Mutating a nanobody against UPF0102 protein CAY53_06025

Our target is UPF0102 protein CAY53_06025 from Desulfobulbus oralis.

Here is its sequence: MKKPDSRAAGRAGEAAAVRYLQAKGYKILARNFYRAFAEVDIIAQDRDTLVFVEVKARSSARYGSPAEAVTAAKRLRLSKIALEYMMQAGLEQCPARFDVIAVQLDHEGHAMHLEQIENAFETAI

And here is the starting nanobody, which we number sequentially rather than by an antibody scheme: QVQLVESGGGLVQAGGSLRLSCAASGFDISLFIMYWYRQAPGKEREWVAAINGFDGETEYADSVKGRFTISRDNAKNTVYLQMNSLKPEDTAVYYCYVTIGREYWGQGTQVTVSA

The two are predicted to dock like this:
């Protein structure tokens, strides 16, 4: 029995996260912004705050909390790429935060549940 | 300062084509998702198409899929909307849009499709 393609699950989860944020009134600035060392899934604006979003998609409710901590190494890489984006985009004075959106998908790839964890980790910068 | 300037609108017969341009200044379009919206008389402004300036990925409203193509030229800092097989219901003011901390709209360009 073939497992779902992890890239297809990731794309479905990301699309669901974008729709969820837009329904809450967020504006989407960019998606899939990457460098060799890291990628940011969604860059959005919640009023005056820039929100860098990591999407975690799961295809089964049997997995533990979708809000599993982002590793320290990944936090550093995310902080670096977020700063690069903000400087290049001219938004370095904008308040910023990092969120995680956990998406539980059914076996057909439809979103069953979304949970947004605001300020999922702090940046020293 | 951020500016968006649309051009290329006009009067065209049903079945015809037009190409809209949005010249952007004050920011780099390759860092943002760029949008086209339109507003028909007496109606709310509605989304038409989007392009991710970073990777070129596109999305379209169902009403224009297969007829409209959004594209960009990052070197010219310009976004385009190629509109083919135009219908009278495509008549609207077309707006270029980006969000960069706040919303920015162009002044709009009128497209009129006659029967």
């Amino acid at each position: 029995m073939k497992k779902p393609d992890s890239r297809a699950a990731g794309r479905a989860g990301e699309a669901a996260a974008v729709r969820y944020l837009q329904a809450k009134g967020y504006k989407i600035l960019a998606r899939n912004f990457y460098r060799a060392f890291a990628e940011v899934d969604i860059i959005a604006q919640d009023r005056d705050t820039l929100v860098f979003v990591e999407v975690k998609a799961r295809s089964s409710a049997r997995y533990g909390s979708p809000a599993e901590a982002v590793t320290a190494a990944k936090r550093l890489r995310l902080s670096k790429i977020a700063l690069e984006y903000m400087m290049q985009a001219g938004l370095e004075q904008c308040p910023a935060r990092f969120d995680v959106i956990a998406v539980q998908l059914d076996h057909e790839g439809h979103a069953m549940h979304l949970e947004q964890i605001e300020n999922a980790f702090e940046t020293a910068i | 300062q951020v500016q968006l300037v649309e051009s290329g609108g006009g009067l065209v017969q049903a079945g015809g084509s037009l190409r809209l341009s949005c010249a952007a200044s004050g920011f780099d379009i390759s860092l943002f998702i760029m949008y086209w919206y339109r507003q028909a008389p007496g109606k709310e402004r509605e989304w038409v198409a989007a392009i991710n300036g970073f990777d070129g990925e596109t999305e379209y409203a169902d009403s224009v899929k297969g007829r409209f193509t959004i594209s960009r030229d990052n070197a010219k800092n310009t976004v385009y909307l190629q509109m083919n097989s135009l219908k009278p219901e495509d008549t609207a003011v077309y707006y270029c849009y980006v969000t960069i901390g706040r919303e920015y709209w162009g002044q709009g360009t009128q497209v009129t499709v006659s029967a």

Every structure and every effect on binding that we discuss is computed, not measured.

We begin with L31E and T99Y. The binder's Leu31, in CDR1, rests against target Gln88 and Ala89 and hydrogen-bonds through its backbone to Tyr85, while Thr99, in CDR3, lies on target Lys27 and Leu29. This mutant ranks far lower than the starting design, our reference, and has no reliable binding pose. A charge against the target's helix may be costly, though either mutation could be responsible.

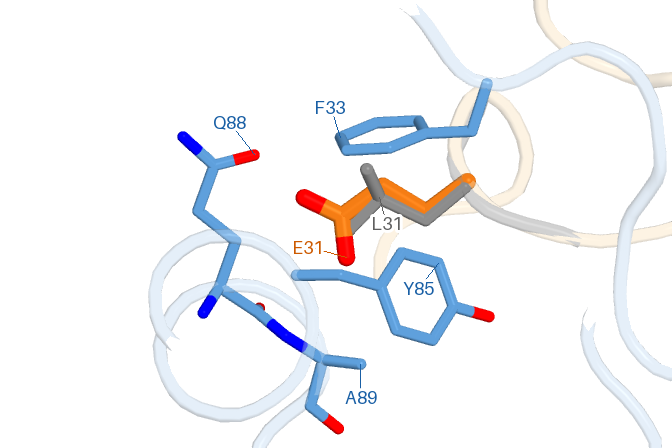
L31E overlaid on the reference pose, with the old side chain gray, the new one orange, and target Phe33, Tyr85, Gln88 and Ala89 blue. The close-ups each come from a single predicted structure, whose polar contacts are dashed; the description keeps to bonds found in a majority of the models.

Next comes I33W. The binder's Ile33, in CDR1, forms a backbone-to-backbone hydrogen bond with target Leu29 and covers the strand residues Leu29, Ala30 and Arg31. Tryptophan is predicted to destabilize the complex severely, and the nanobody cannot be placed with confidence. With the backbones so close, there is probably little room for an indole ring.

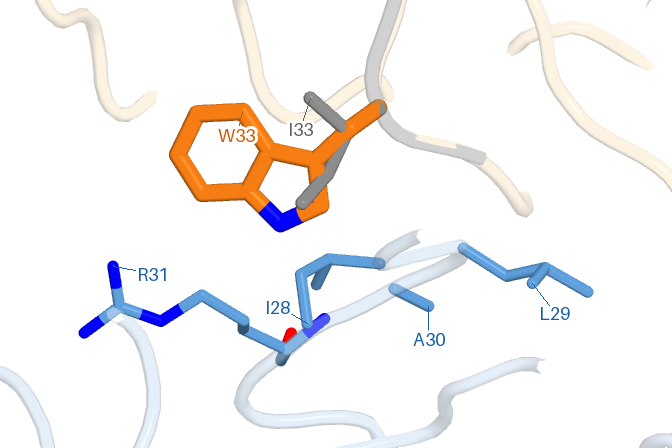
I33W overlaid on the reference pose, beside target Ile28, Leu29, Ala30 and Arg31.

Now take L31Q with F54L. Binder Leu31 sits against target Gln88 and Ala89, and Phe54, in CDR2, against target Asn32, Phe33 and Tyr34. The pair ranks far lower. No dependable pose emerges, so we can only suspect lost hydrophobic packing at one site or both.

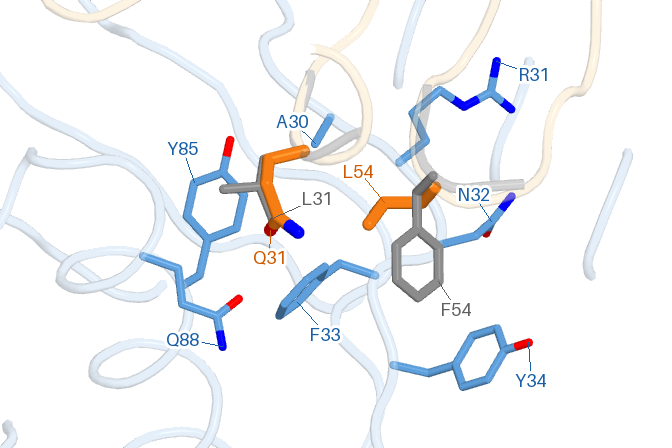
L31Q and F54L overlaid on the reference pose, near target Asn32, Phe33, Tyr34, Tyr85 and Gln88.

With I33H we return to the isoleucine covering target Leu29 through Arg31. Histidine ranks far lower, and its binding mode is uncertain. It is smaller than tryptophan, so shape and polarity may matter alongside size: a flat, polar ring is a poor copy of a branched hydrocarbon.

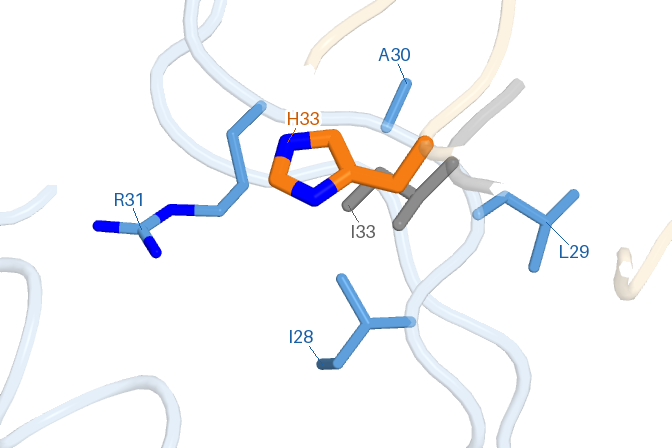
I33H with target Ile28, Leu29, Ala30 and Arg31.

What about I33V with F54Y? One trims a carbon from the side chain over target Leu29, and the other adds a hydroxyl to the ring beside target Phe33 and Tyr34. Together they are predicted to destabilize the complex greatly. Both changes look conservative, and we have no trustworthy contacts to explain so large a drop.

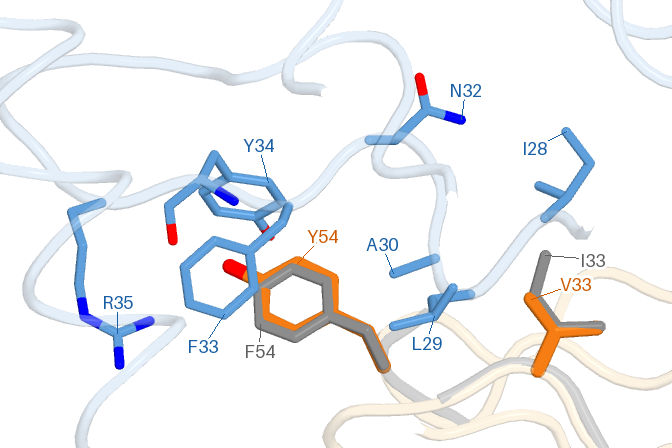
I33V and F54Y overlaid on the reference pose, near target Leu29, Ala30, Phe33 and Tyr34.

The next mutant combines I33E and G101L. Binder Ile33 lies along target Leu29 through Arg31, and Gly101, in CDR3, hydrogen-bonds through its backbone to target Gln45. This one ranks lower. Both backbone bonds survive, and Glu33 forms a salt bridge with target Arg31 but stops packing against Leu29 and Ala30. Leu101 reaches target Leu91 and Cys94, while binder Ile100 loses Leu91. The new contacts apparently do not repay the lost packing.

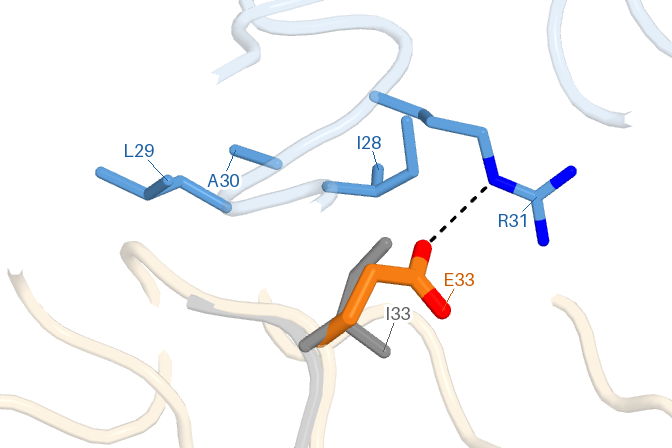
I33E with target Ile28, Leu29, Ala30 and Arg31.

Consider F32Y with F54G. The binder's Phe32, in CDR1, spans target Leu29 and Ala89, and Phe54 covers target Asn32 through Tyr34. The mutant ranks far lower, with no convincing pose. A hydroxyl between nonpolar residues could be unwelcome, and glycine removes a side chain and may loosen the loop, but we cannot separate these effects.

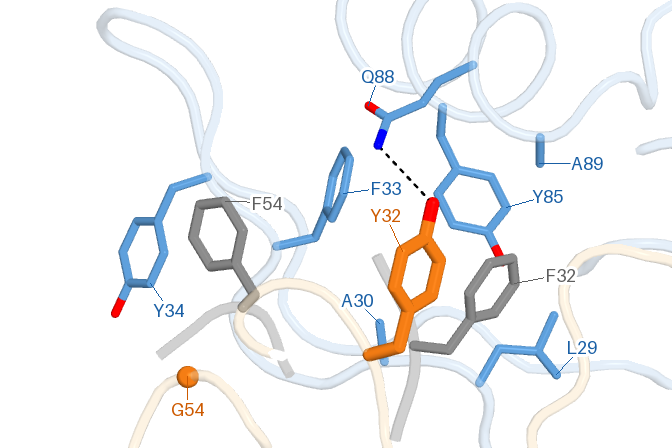
F32Y and F54G with target Leu29, Phe33, Tyr34 and Ala89.

We turn to two acidic residues, with D55E and E103L. Binder Asp55, in CDR2, only grazes target Asn32, whereas Glu103, in CDR3, forms a salt bridge with target Lys27. These mutations are predicted to destabilize the complex strongly, and its geometry is unresolved. Leucine cannot keep the charge pair, which is one plausible cause.

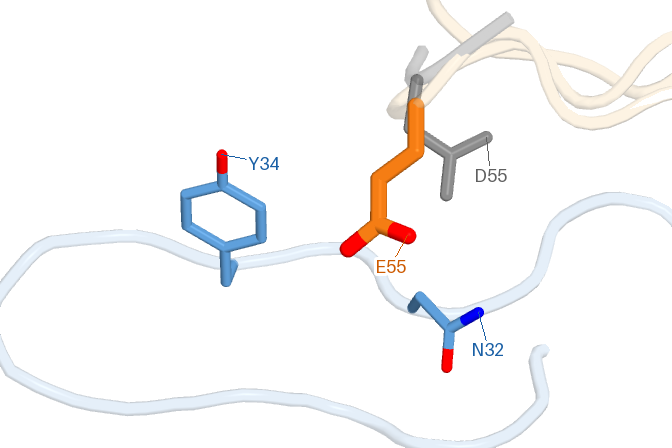
D55E overlaid on the reference pose, beside target Asn32 and Tyr34.

Now F32Y is paired with N52W. Binder Phe32 touches target Leu29 and Ala89, and Asn52, in CDR2, hydrogen-bonds to the backbone of target Arg31. The result ranks far lower and yields no reliable pose. Tryptophan may crowd the strand and break that bond. The tyrosine is also suspect, although we have not seen it alone.

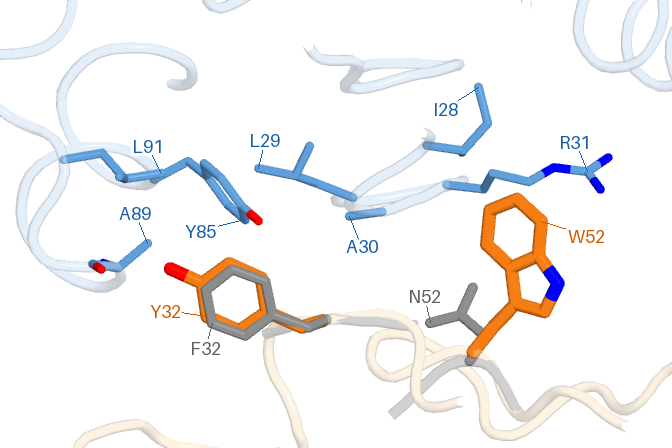
N52W and F32Y overlaid on the reference pose, near target Leu29, Arg31, Tyr85 and Ala89.

T99V swaps a hydroxyl for a methyl on the threonine touching target Lys27 and Leu29. It ranks higher and becomes our reference. Valine touches the same two residues, so the likely gain is a better chemical match: a similar shape, now wholly nonpolar, against a leucine and the hydrocarbon stem of a lysine.

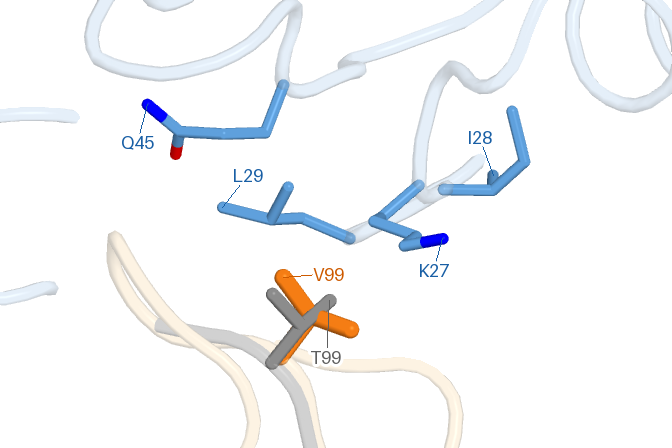
T99V with target Lys27, Ile28, Leu29 and Gln45.

On that background we try F54P and E103D. Binder Phe54 lies on target Asn32 through Tyr34, and in this reference Glu103 touches target Lys27 without a salt bridge. The pair is predicted to stabilize the complex, and both mutations carry forward. Pro54 sits against target Ala30 and Phe33, and Asp103 forms a salt bridge with Lys27. Binder Ile33 also gains packing with target Ile28, as does Asn52 with target Arg31. Proline may stiffen CDR2 in a useful shape, but the charge pair could matter as much.

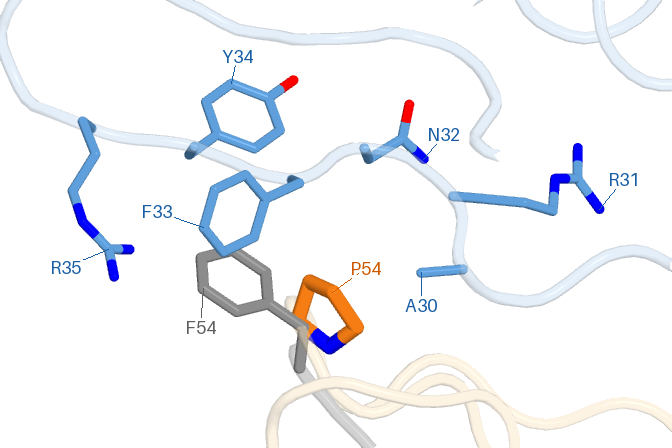
F54P with target residues Ala30 through Arg35.

Next are Y35I and N52I. Binder Tyr35 and Asn52 hydrogen-bond to the target backbone, at Ile28 and Arg31 respectively. This mutant ranks far lower than the new reference, and where it sits is unclear. Isoleucine's side chain can make neither bond, which suggests that the strand needs a polar partner at one or both places.

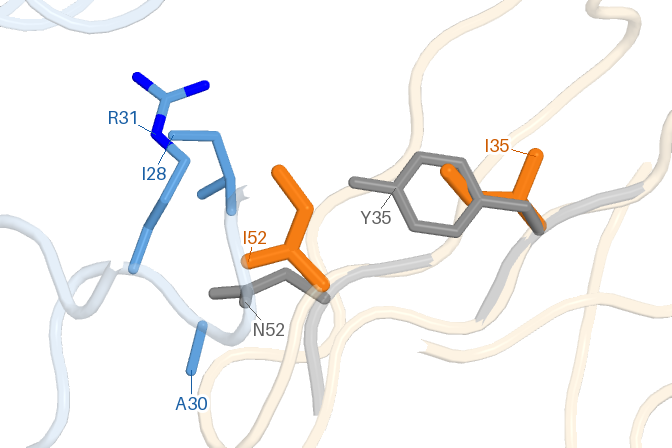
N52I and Y35I overlaid on the reference pose, beside target Ile28, Ala30 and Arg31.

P54I and D55G change neighbors in CDR2, where Pro54 touches target Ala30 and Phe33, and Asp55 now hydrogen-bonds to target Asn32. They are predicted to destabilize the complex. Ile54 contacts target Phe33 and Tyr34 but not Ala30, and Gly55 makes no lasting contact. The missing bond, a floppier loop, or both may account for this.

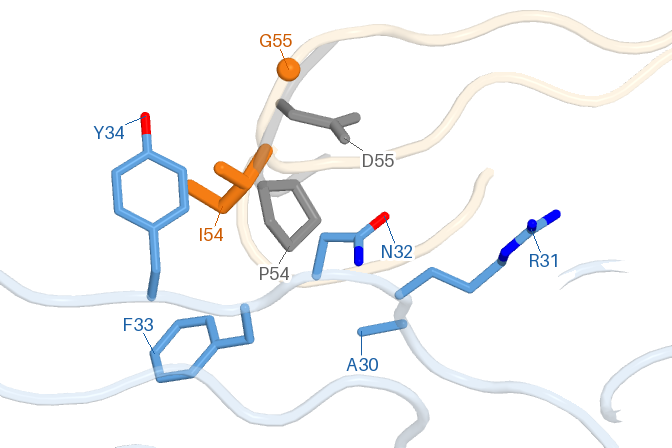
P54I and D55G with target residues Ala30 through Tyr34.

Now we see L31Q alone, replacing the leucine that meets target Tyr85, Gln88 and Ala89. It ranks far lower. Gln31 touches target Phe33 and Gln88 and hydrogen-bonds to target Arg35, but the backbone bond to Tyr85 is gone. Binder Phe32 also loses target Leu29, and Ile100 loses target Leu91. The polar side chain seems to draw the loop toward a new partner at the expense of the wider interface.

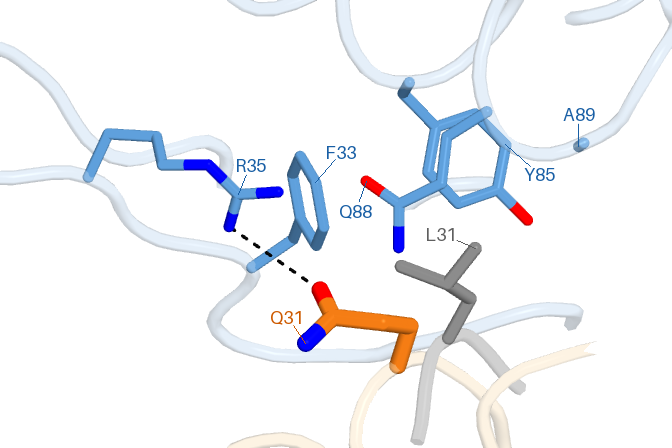
L31Q with target Phe33, Arg35, Tyr85, Gln88 and Ala89.

What happens with L31W and I33L? Binder Leu31 rests on the target's helix, and Ile33 covers target Ile28 through Arg31. The mutant ranks lower. Both backbone bonds remain, and Trp31 spreads over target Phe33, Arg35, Tyr85 and Gln88. However, Leu33 packs only against target Ile28, and binder Phe32 loses target Leu29. Thinner packing along the strand probably outweighs what the large ring adds.

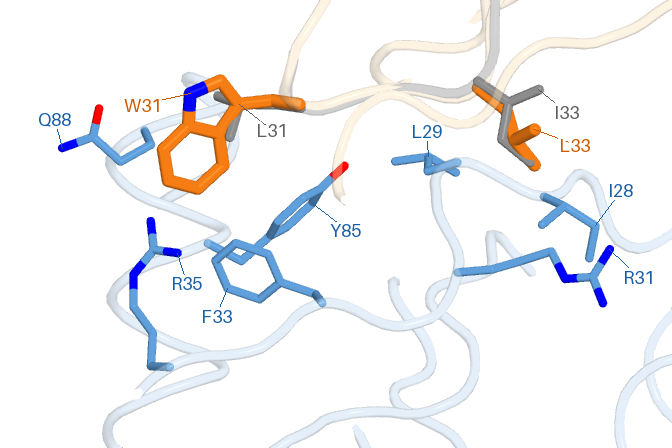
L31W and I33L with target Ile28, Leu29, Phe33, Arg35, Tyr85 and Gln88.

We move to CDR3 for V99W and G101L. Val99 touches target Lys27 and Leu29, while Gly101 now only brushes target Leu29, Gln45, Arg47 and Leu91. This pair is predicted to stabilize the complex, and we keep both. Trp99 retains valine's partners and adds packing and a hydrogen bond with target Gln45. Leu101 lies against target Gln45 and Leu91, its backbone bonding to Gln45. In exchange, binder Ile33 loses target Arg31, Ile100 loses target Leu91, and Tyr35 loses its bond to target Ile28. Fuller coverage by CDR3 likely compensates, though neither mutation can take sole credit.

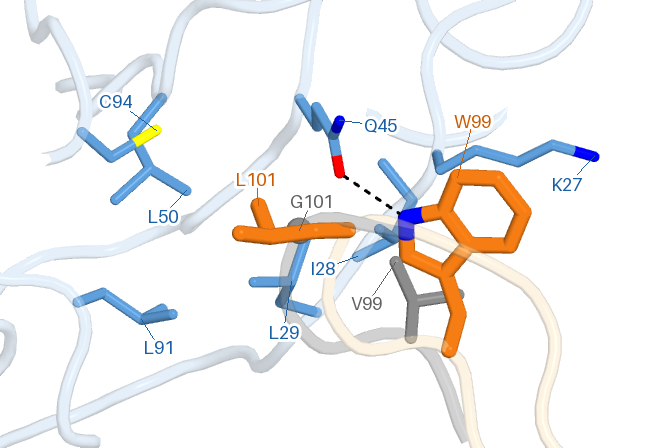
V99W and G101L with target Lys27, Leu29, Gln45, Leu91 and Cys94.

That gives us the best design overall, carrying F54P, T99W, G101L and E103D. It ranks far higher than the start, and its interface is predicted with confidence.

Its sequence is: QVQLVESGGGLVQAGGSLRLSCAASGFDISLFIMYWYRQAPGKEREWVAAINGPDGETEYADSVKGRFTISRDNAKNTVYLQMNSLKPEDTAVYYCYVWILRDYWGQGTQVTVSA

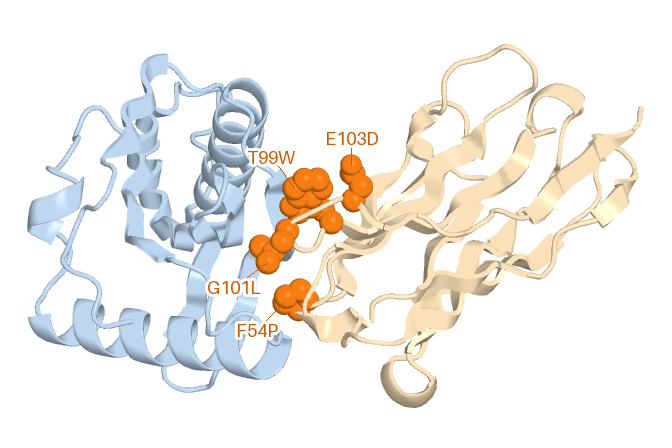
The final complex, with the target pale blue, the binder pale orange, and side chains that differ from the start as orange spheres.

So what does this target want? The predictions favor close nonpolar packing around its Leu29 and the nearby helix, anchored by backbone hydrogen bonds. In the binder's CDR1, that means Leu31, Phe32 and Ile33. In CDR2, they favor a small polar Asn52 against the target backbone, a compact Pro54, Asp55 bonding to target Asn32, and an acidic Glu59 opposite target Arg31. In CDR3, they favor hydrophobic side chains at 99 and 101, best seen as tryptophan and leucine together. An acid at 103 is retained, although its salt bridge is not among the final contacts.

The predictions argue against polar side chains at binder position 31 and rings at 33. Less directly, since those mutations come in pairs, they discourage tyrosine at 32, glycine at 54 or 55, and hydrophobic replacements for Asn52. A new hydrogen bond or salt bridge does not appear to be worth losing the packing on target Leu29.